User: The target is an Hpt domain protein from Aeoliella: MSPQSVPATLRRSELGKLVDLFVSELPLRLSVIEQLVSANDRESLCRAAHQLKSSAGSYGFGDLCLYAGRVEALCRSSQTSQELLLEAVDELLDQAHRVAA

The starting nanobody is: QVQLQESGGGLVQAGDSLRLSCTTSGSTFGITYMGWFRQAPGEEREFGASIRWAGRTNYADSVKGRFTISRDNAKNTVYLQMNSLKAEDTAVYYCAAARYARGPGVEGFDYWGQGTQVTVSS

In silico complex, binder last:
Amino acid sequence: MSPQSVPATLRRSELGKLVDLFVSELPLRLSVIEQLVSANDRESLCRAAHQLKSSAGSYGFGDLCLYAGRVEALCRSSQTSQELLLEAVDELLDQAHRVAA
Amino acid sequence: QVQLQESGGGLVQAGDSLRLSCTTSGSTFGITYMGWFRQAPGEEREFGASIRWAGRTNYADSVKGRFTISRDNAKNTVYLQMNSLKAEDTAVYYCAAARYARGPGVEGFDYWGQGTQVTVSS
């Protein structure tokens, strides 16, 4: 069963609640990302970015999905400079705060 | 309900250094974009420097090379290190903040401190 097969009436009431929950939990997810960046824990940051990418994509937040995917990809590469990773994190945080606003 | 409190202003001589601090309090979640502006008497508020949460900086040409903006996220504090001060740097310095980056103009910031006076005598 695909996510897009949810009936329209159920989708309106249930999908809306799931989107609201995602947005309400976004500050906590961003706080975790900030902690992982501060700890220089790239493996955990990669997993957190992947989870955010997946959730954002599922709920139709395409730009957020894109920026989370970039952080994920940069965390995976051993050649990524810290400066490049931090720039991507700043872009992700900016996009996420636009959604949470 | 975000409050910004500047400190570190004062009277110094040309050539001196001075470090300003700005601490945020209240509903600080998501305050990721911070900056310093300055305003001389009779002039418009002028952008000096900005910094994003992870440390990306931007500087006005008039202060580039002499001023350094930095932040300590654990303390919710942003700093402006001002070196080689000139009489032209005399102004009220304002800390500014926003939840995301919207550019270096005054309109790019939502929260403002009350300002701290910096006076540079020659």

Where do they meet?

Expert: The nanobody's three CDR loops cover a helical face of the target that mixes nonpolar residues (Pro27, Val37, Leu86, Leu93) with acids (Glu34, Asp90, Glu91, Asp94), beside His97 and Arg98. Numbering is sequential along each chain, not by an antibody scheme. Every structure and binding outcome here is predicted rather than measured.

User: In the binder, Gly55 of CDR2 grazes target Asp90, and Tyr100 of CDR3 rests on target Asp94, His97 and Arg98. What does p.Gly55Asp + p.Tyr100Leu do?

Expert: Predicted affinity decreases sharply, and no reliable pose emerges. An acid beside Asp90 may be repelled, and leucine may not replace the broad tyrosine ring.

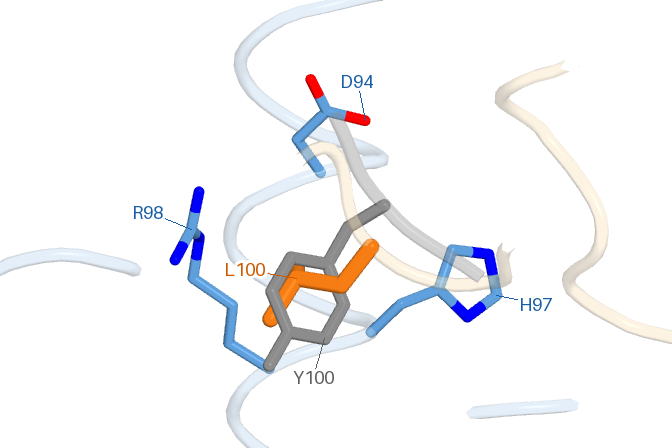
Binder p.Tyr100Leu overlaid on the earlier pose, with the old side chain gray, the new one orange, and target Asp94, His97 and Arg98 blue. Throughout, dashed lines are the polar contacts of just the one model drawn; the discussion ignores those that don't recur across predictions.

User: And p.Arg52Asn + p.Tyr100Met? Arg52, in CDR2, lies against target Asp90 and forms a salt bridge with Glu91.

Expert: This mutant is predicted to bind far more weakly, with its placement uncertain. Losing the ring is again a possible cause, though neither mutation is isolated.

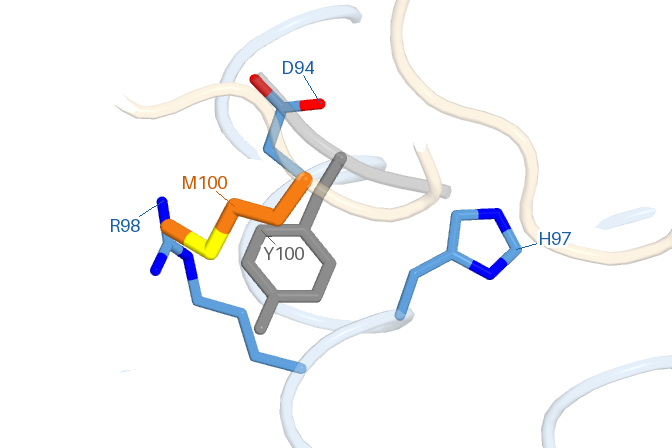
Binder p.Tyr100Met on the earlier pose, beside target Asp94, His97 and Arg98.

User: Phe29, in CDR1, contacts target Pro27 and His97. How does p.Phe29Ile + p.Tyr100Lys fare?

Expert: It is computed to be strongly unfavorable and yields no convincing complex. Two rings flanking target His97 disappear, and lysine may be repelled by target Arg98.

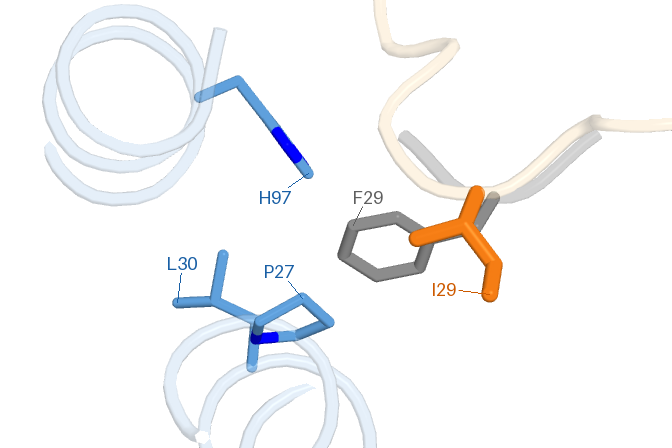
Binder p.Phe29Ile on the earlier pose, near target Pro27, Leu30 and His97.

User: What about p.Arg52Thr + p.Arg99Lys? Arg99, in CDR3, only brushes target His97.

Expert: Predicted affinity falls steeply, leaving no dependable pose. Short, branched threonine may cover target Asp90 poorly, but the lysine could also matter.

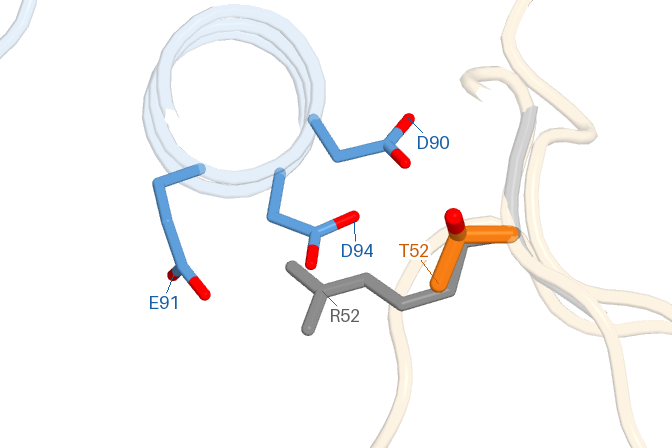
Binder p.Arg52Thr on the earlier pose, with target Asp90, Glu91 and Asp94.

User: Trp53, in CDR2, lies across target Glu34, Val37 and Leu93, with a backbone hydrogen bond to Asp90. What follows from p.Trp53Asp + p.Tyr100Asp?

Expert: Much weaker binding is predicted, without a settled pose. Trading two large rings for small acids probably sacrifices packing and adds repulsion against this acidic face.

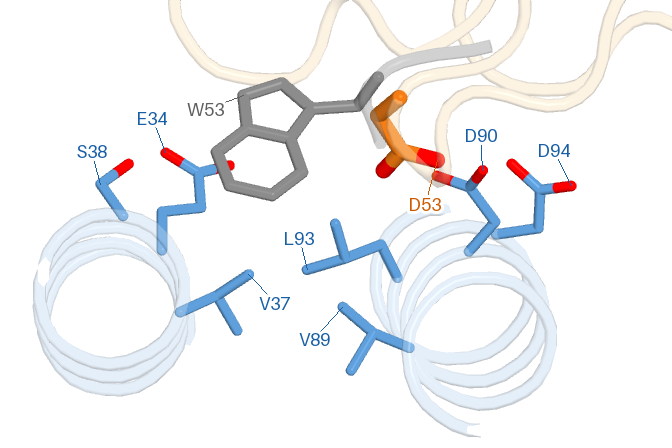
Binder p.Trp53Asp on the earlier pose, amid target Glu34, Val37, Asp90 and Leu93.

User: And p.Phe29Arg + p.Arg99Lys, both beside target His97?

Expert: The pair is computed to be highly unfavorable, and its contacts cannot be trusted. Arginine may suit nonpolar target Pro27 poorly, although the lysine remains a suspect too.

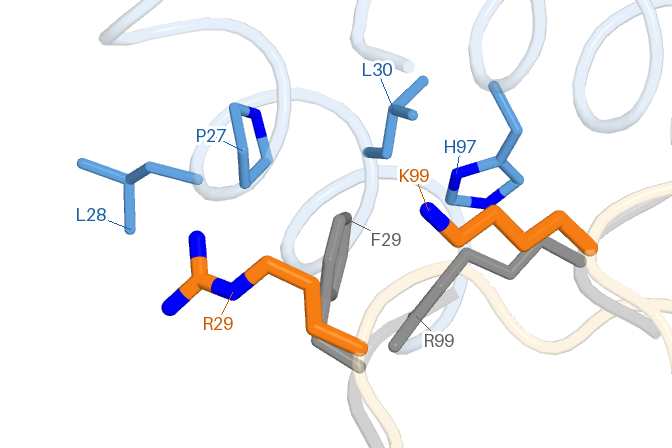
Binder p.Phe29Arg + p.Arg99Lys on the earlier pose, near target Pro27, Leu28, Leu30 and His97.

User: Thr32, in CDR1, touches target His97, while Asn58, in CDR2, has no consistent partner. What does p.Thr32His + p.Asn58Asp give?

Expert: Predicted affinity increases, and this mutant replaces the starting nanobody as the working design. His32 keeps the His97 contact and also reaches target Leu93, while Asp58 makes no lasting contact. The larger ring plausibly fills spare room, but an indirect contribution from Asp58 is possible.

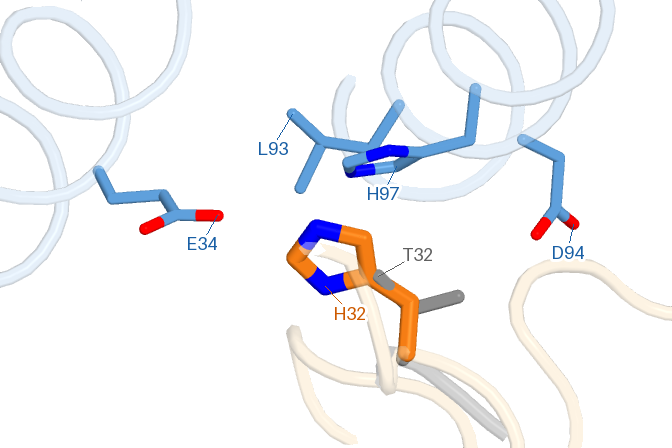
Binder p.Thr32His with target Glu34, Leu93, Asp94 and His97.

User: How about p.Phe29Leu + p.Trp53Ser, changing the rings over target Pro27 and Val37?

Expert: Predicted affinity is about unchanged, so neither mutation is kept. Leu29 holds target Pro27 and exchanges His97 for Leu28. Ser53 loses target Val37 and Leu93, but hydrogen-bonds to Glu34 and retains the backbone bond to Asp90, which binder Arg56 now leans against. The new contacts may offset the lost ones.

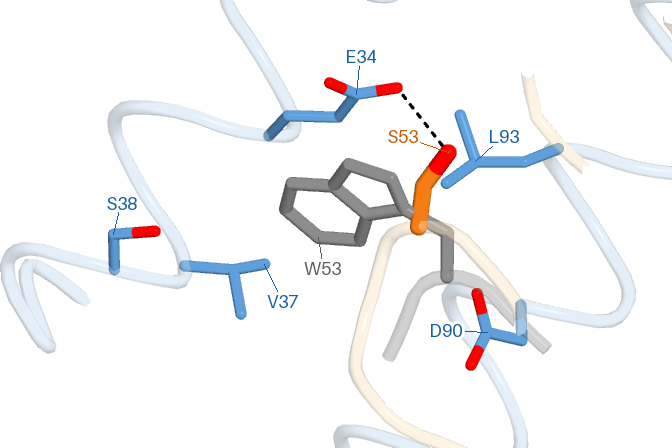
Binder p.Trp53Ser with target Glu34, Val37, Asp90 and Leu93.

User: Gly30, in CDR1, skims target His97. Ala54, in CDR2, sits against target Leu86 and Asp90, with a backbone bond to the latter. What of p.Gly30Pro + p.Ala54Val?

Expert: It is predicted to bind far more weakly, with no clear pose. Proline may distort CDR1, or valine may crowd a snug site.

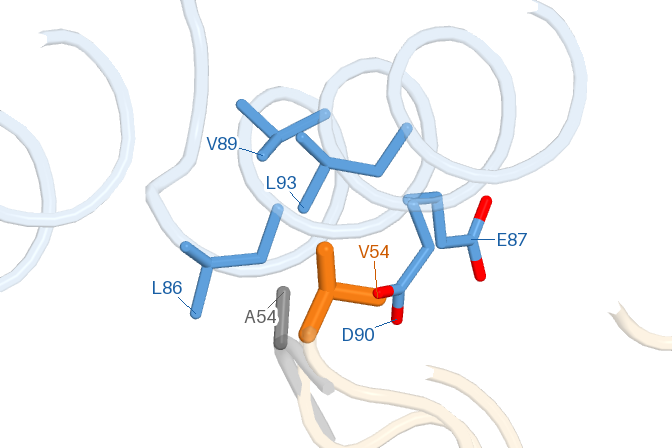
Binder p.Ala54Val on the earlier pose, near target Leu86, Val89 and Asp90.

User: And p.Ala54Val + p.Tyr100Glu, where the tyrosine still covers target Asp94, His97 and Arg98?

Expert: Predicted affinity drops greatly, and the pose is again unreliable. Crowding by valine would fit both mutants that carry it, but losing the tyrosine could suffice.

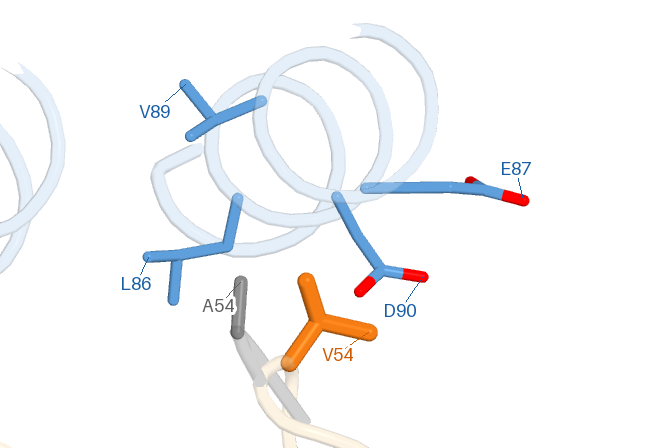
Binder p.Ala54Val with target Leu86, Glu87, Val89 and Asp90.

User: His32 and Trp53 both touch target Leu93. What happens with p.His32Leu + p.Trp53Phe?

Expert: This is computed to be very unfavorable, with no trustworthy interface. Leucine lacks histidine's flat, polar ring, which may matter near the target's acids, though this pair alone cannot assign blame.

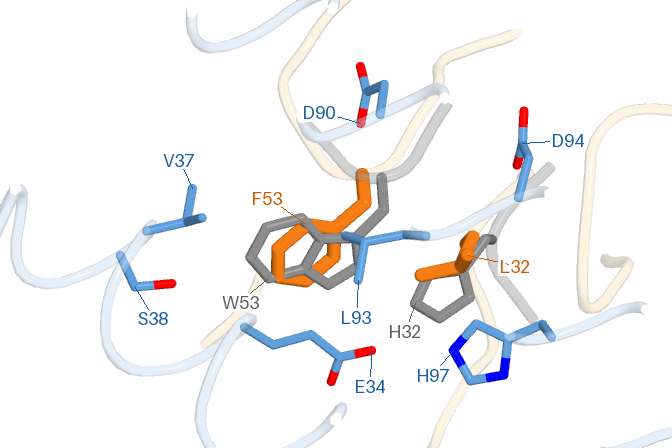
Binder p.His32Leu + p.Trp53Phe with target Glu34, Val37, Leu93, Asp94 and His97.

User: What about p.Phe29Met + p.Ala54Glu, at the contacts with target Pro27 and Leu86 respectively?

Expert: Binding is predicted to be much weaker, and no firm pose results. Glutamate probably brings too much bulk and a like charge next to target Asp90; methionine's share is unknown.

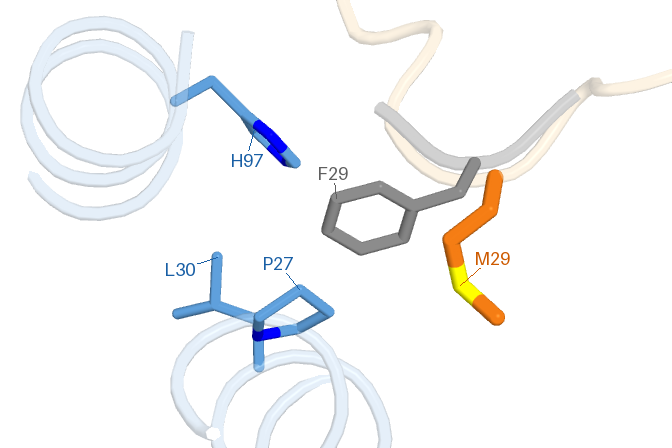
Binder p.Phe29Met on the earlier pose, beside target Pro27, Leu30 and His97.

User: Ala101, in CDR3, makes backbone hydrogen bonds to target Asp94 and Arg98. How does p.Trp53Phe + p.Ala101Glu do?

Expert: It is computed to be favorable, and both mutations enter the working design. Phe53 loses target Val37 but keeps Glu34, Leu93 and the Asp90 bond, while Glu101 makes the same backbone bonds as alanine. These contacts do not explain the gain. Tolerance of Phe53 does suggest that Leu32 is the problem in the earlier pairing.

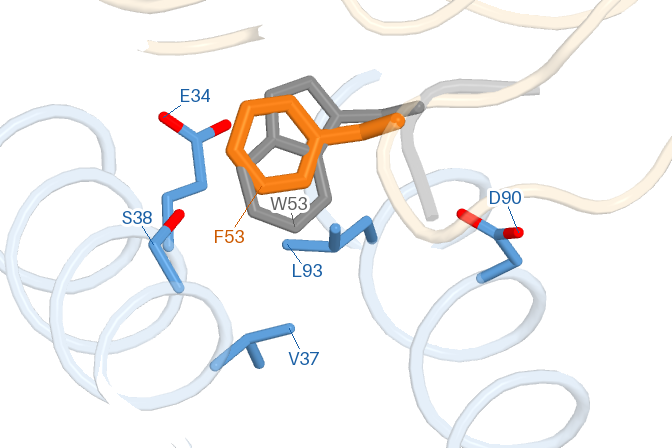
Binder p.Trp53Phe with target Glu34, Val37, Asp90 and Leu93.

User: Arg52 still meets target Asp90 and Glu91. What does p.Arg52Leu + p.Phe53Trp do?

Expert: The mutant is predicted to bind more tightly and becomes the working design. Trp53 regains target Val37, and Leu52 rests on Asp90 without the Glu91 salt bridge, which thus appears dispensable. Target Asp94 gains a hydrogen bond from binder His32, loses contact with Tyr100 and lies near the like charge of Glu101. Better packing may explain the gain, but neither mutation can take sole credit.

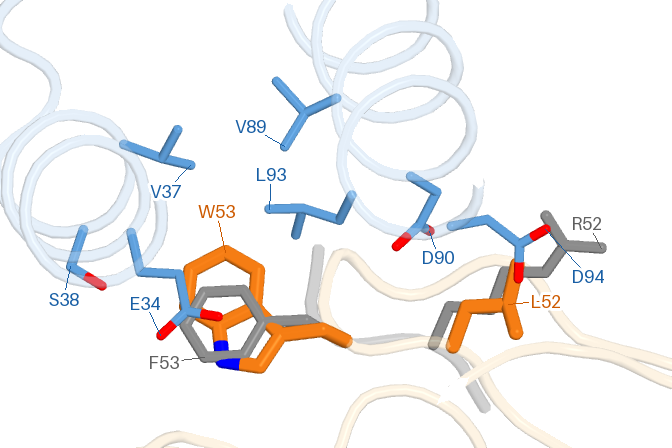
Binder p.Arg52Leu + p.Phe53Trp with target Glu34, Val37, Asp90, Leu93 and Asp94.

User: His32 now touches target Asp90, Leu93, Asp94 and His97, and Glu101 keeps its backbone bonds. What about p.His32Lys + p.Glu101Val?

Expert: Predicted affinity decreases greatly, with no credible pose. Despite its complementary charge, lysine may miss histidine's fit, and branched valine may disturb the CDR3 backbone.

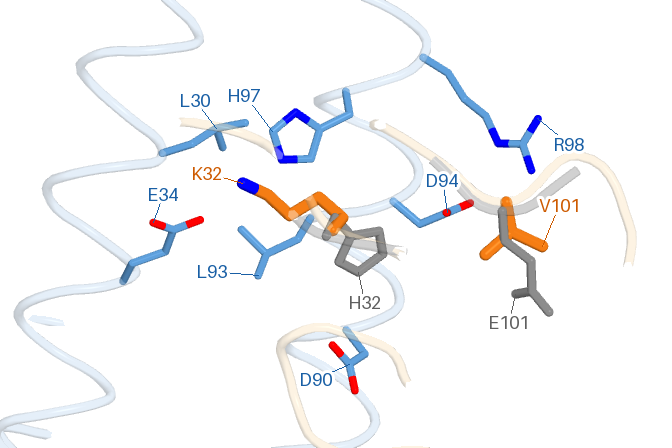
Binder p.His32Lys + p.Glu101Val on the earlier pose, near target Asp90, Leu93, Asp94, His97 and Arg98.

User: Arg56, in CDR2, has a backbone bond to target Asp90 and a salt bridge with Glu91. Arg99 lightly contacts target His97 and Ala101. And p.Arg56His + p.Arg99Ile?

Expert: The combination is computed to be strongly unfavorable, its placement unresolved. Removing two positive charges, including a salt bridge partner, probably reduces attraction to this acidic surface.

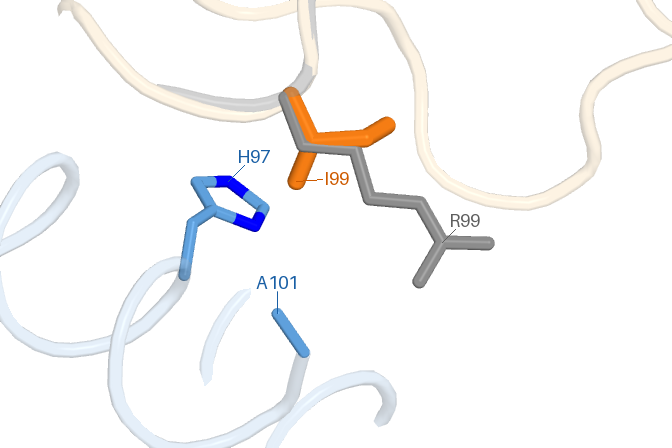
Binder p.Arg99Ile on the earlier pose, beside target His97 and Ala101.

User: Ala54 now nestles among target Leu86, Val89 and Asp90, with Tyr100 against His97 and Arg98. What does p.Ala54Asn + p.Tyr100Lys give?

Expert: Far weaker binding is predicted, without a reliable complex. Asparagine may overfill alanine's niche, while lysine replaces a ring with a positive charge near target Arg98.

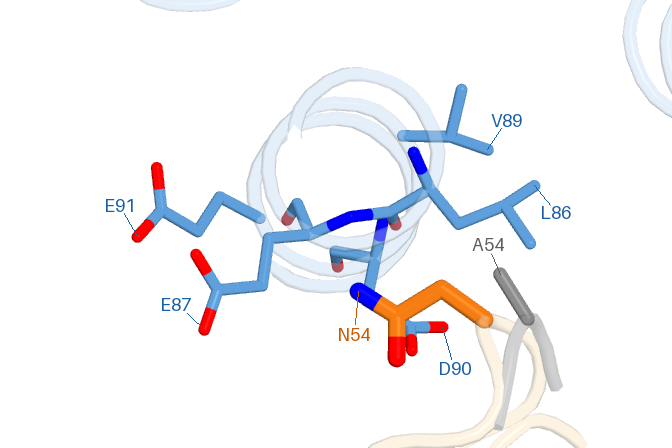
Binder p.Ala54Asn on the earlier pose, near target Leu86, Val89 and Asp90.

User: Which design comes out best overall?

Expert: The one carrying p.Thr32His + p.Arg52Leu + p.Asn58Asp + p.Ala101Glu, with Trp53 restored. It has a confidently modelled interface and is predicted to bind much more tightly than the starting nanobody.

Its sequence is: QVQLQESGGGLVQAGDSLRLSCTTSGSTFGIHYMGWFRQAPGEEREFGASILWAGRTDYADSVKGRFTISRDNAKNTVYLQMNSLKAEDTAVYYCAAARYERGPGVEGFDYWGQGTQVTVSS

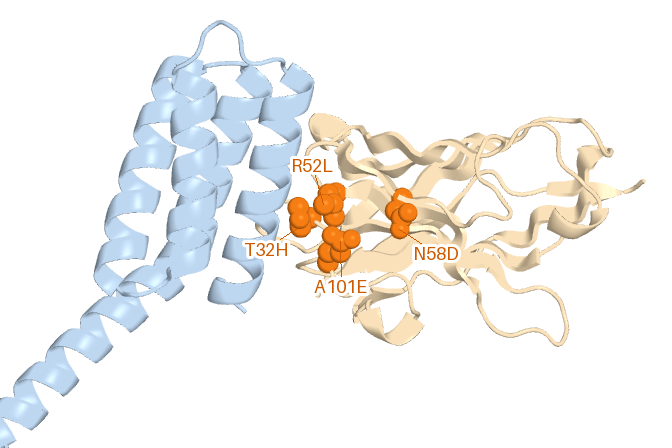
The whole final complex, with the target pale blue, the binder pale orange and side chains that differ from the start as orange spheres.

User: So what does this target want from a binder?

Expert: The predictions favor a CDR2 whose backbone, from 53 to 56, hydrogen-bonds to target Asp90, with a small alanine at 54 and an arginine at 56 pairing with target Glu91. Leucine at 52 with tryptophan at 53 does best, although 53 accepts phenylalanine or serine in some combinations.

Around target His97, they favor rings: histidine at binder position 32, also reaching target Leu93 and Asp94; tyrosine at 100, against target Arg98; and phenylalanine at 29, over target Pro27, where leucine can also serve. Binder position 101 bonds through its backbone and accommodates glutamate.

They argue against acids at 53 to 55, larger residues at 54, and replacing His32, Arg56, Arg99 or Tyr100. Because the mutations come in pairs, each preference for a single position remains an inference.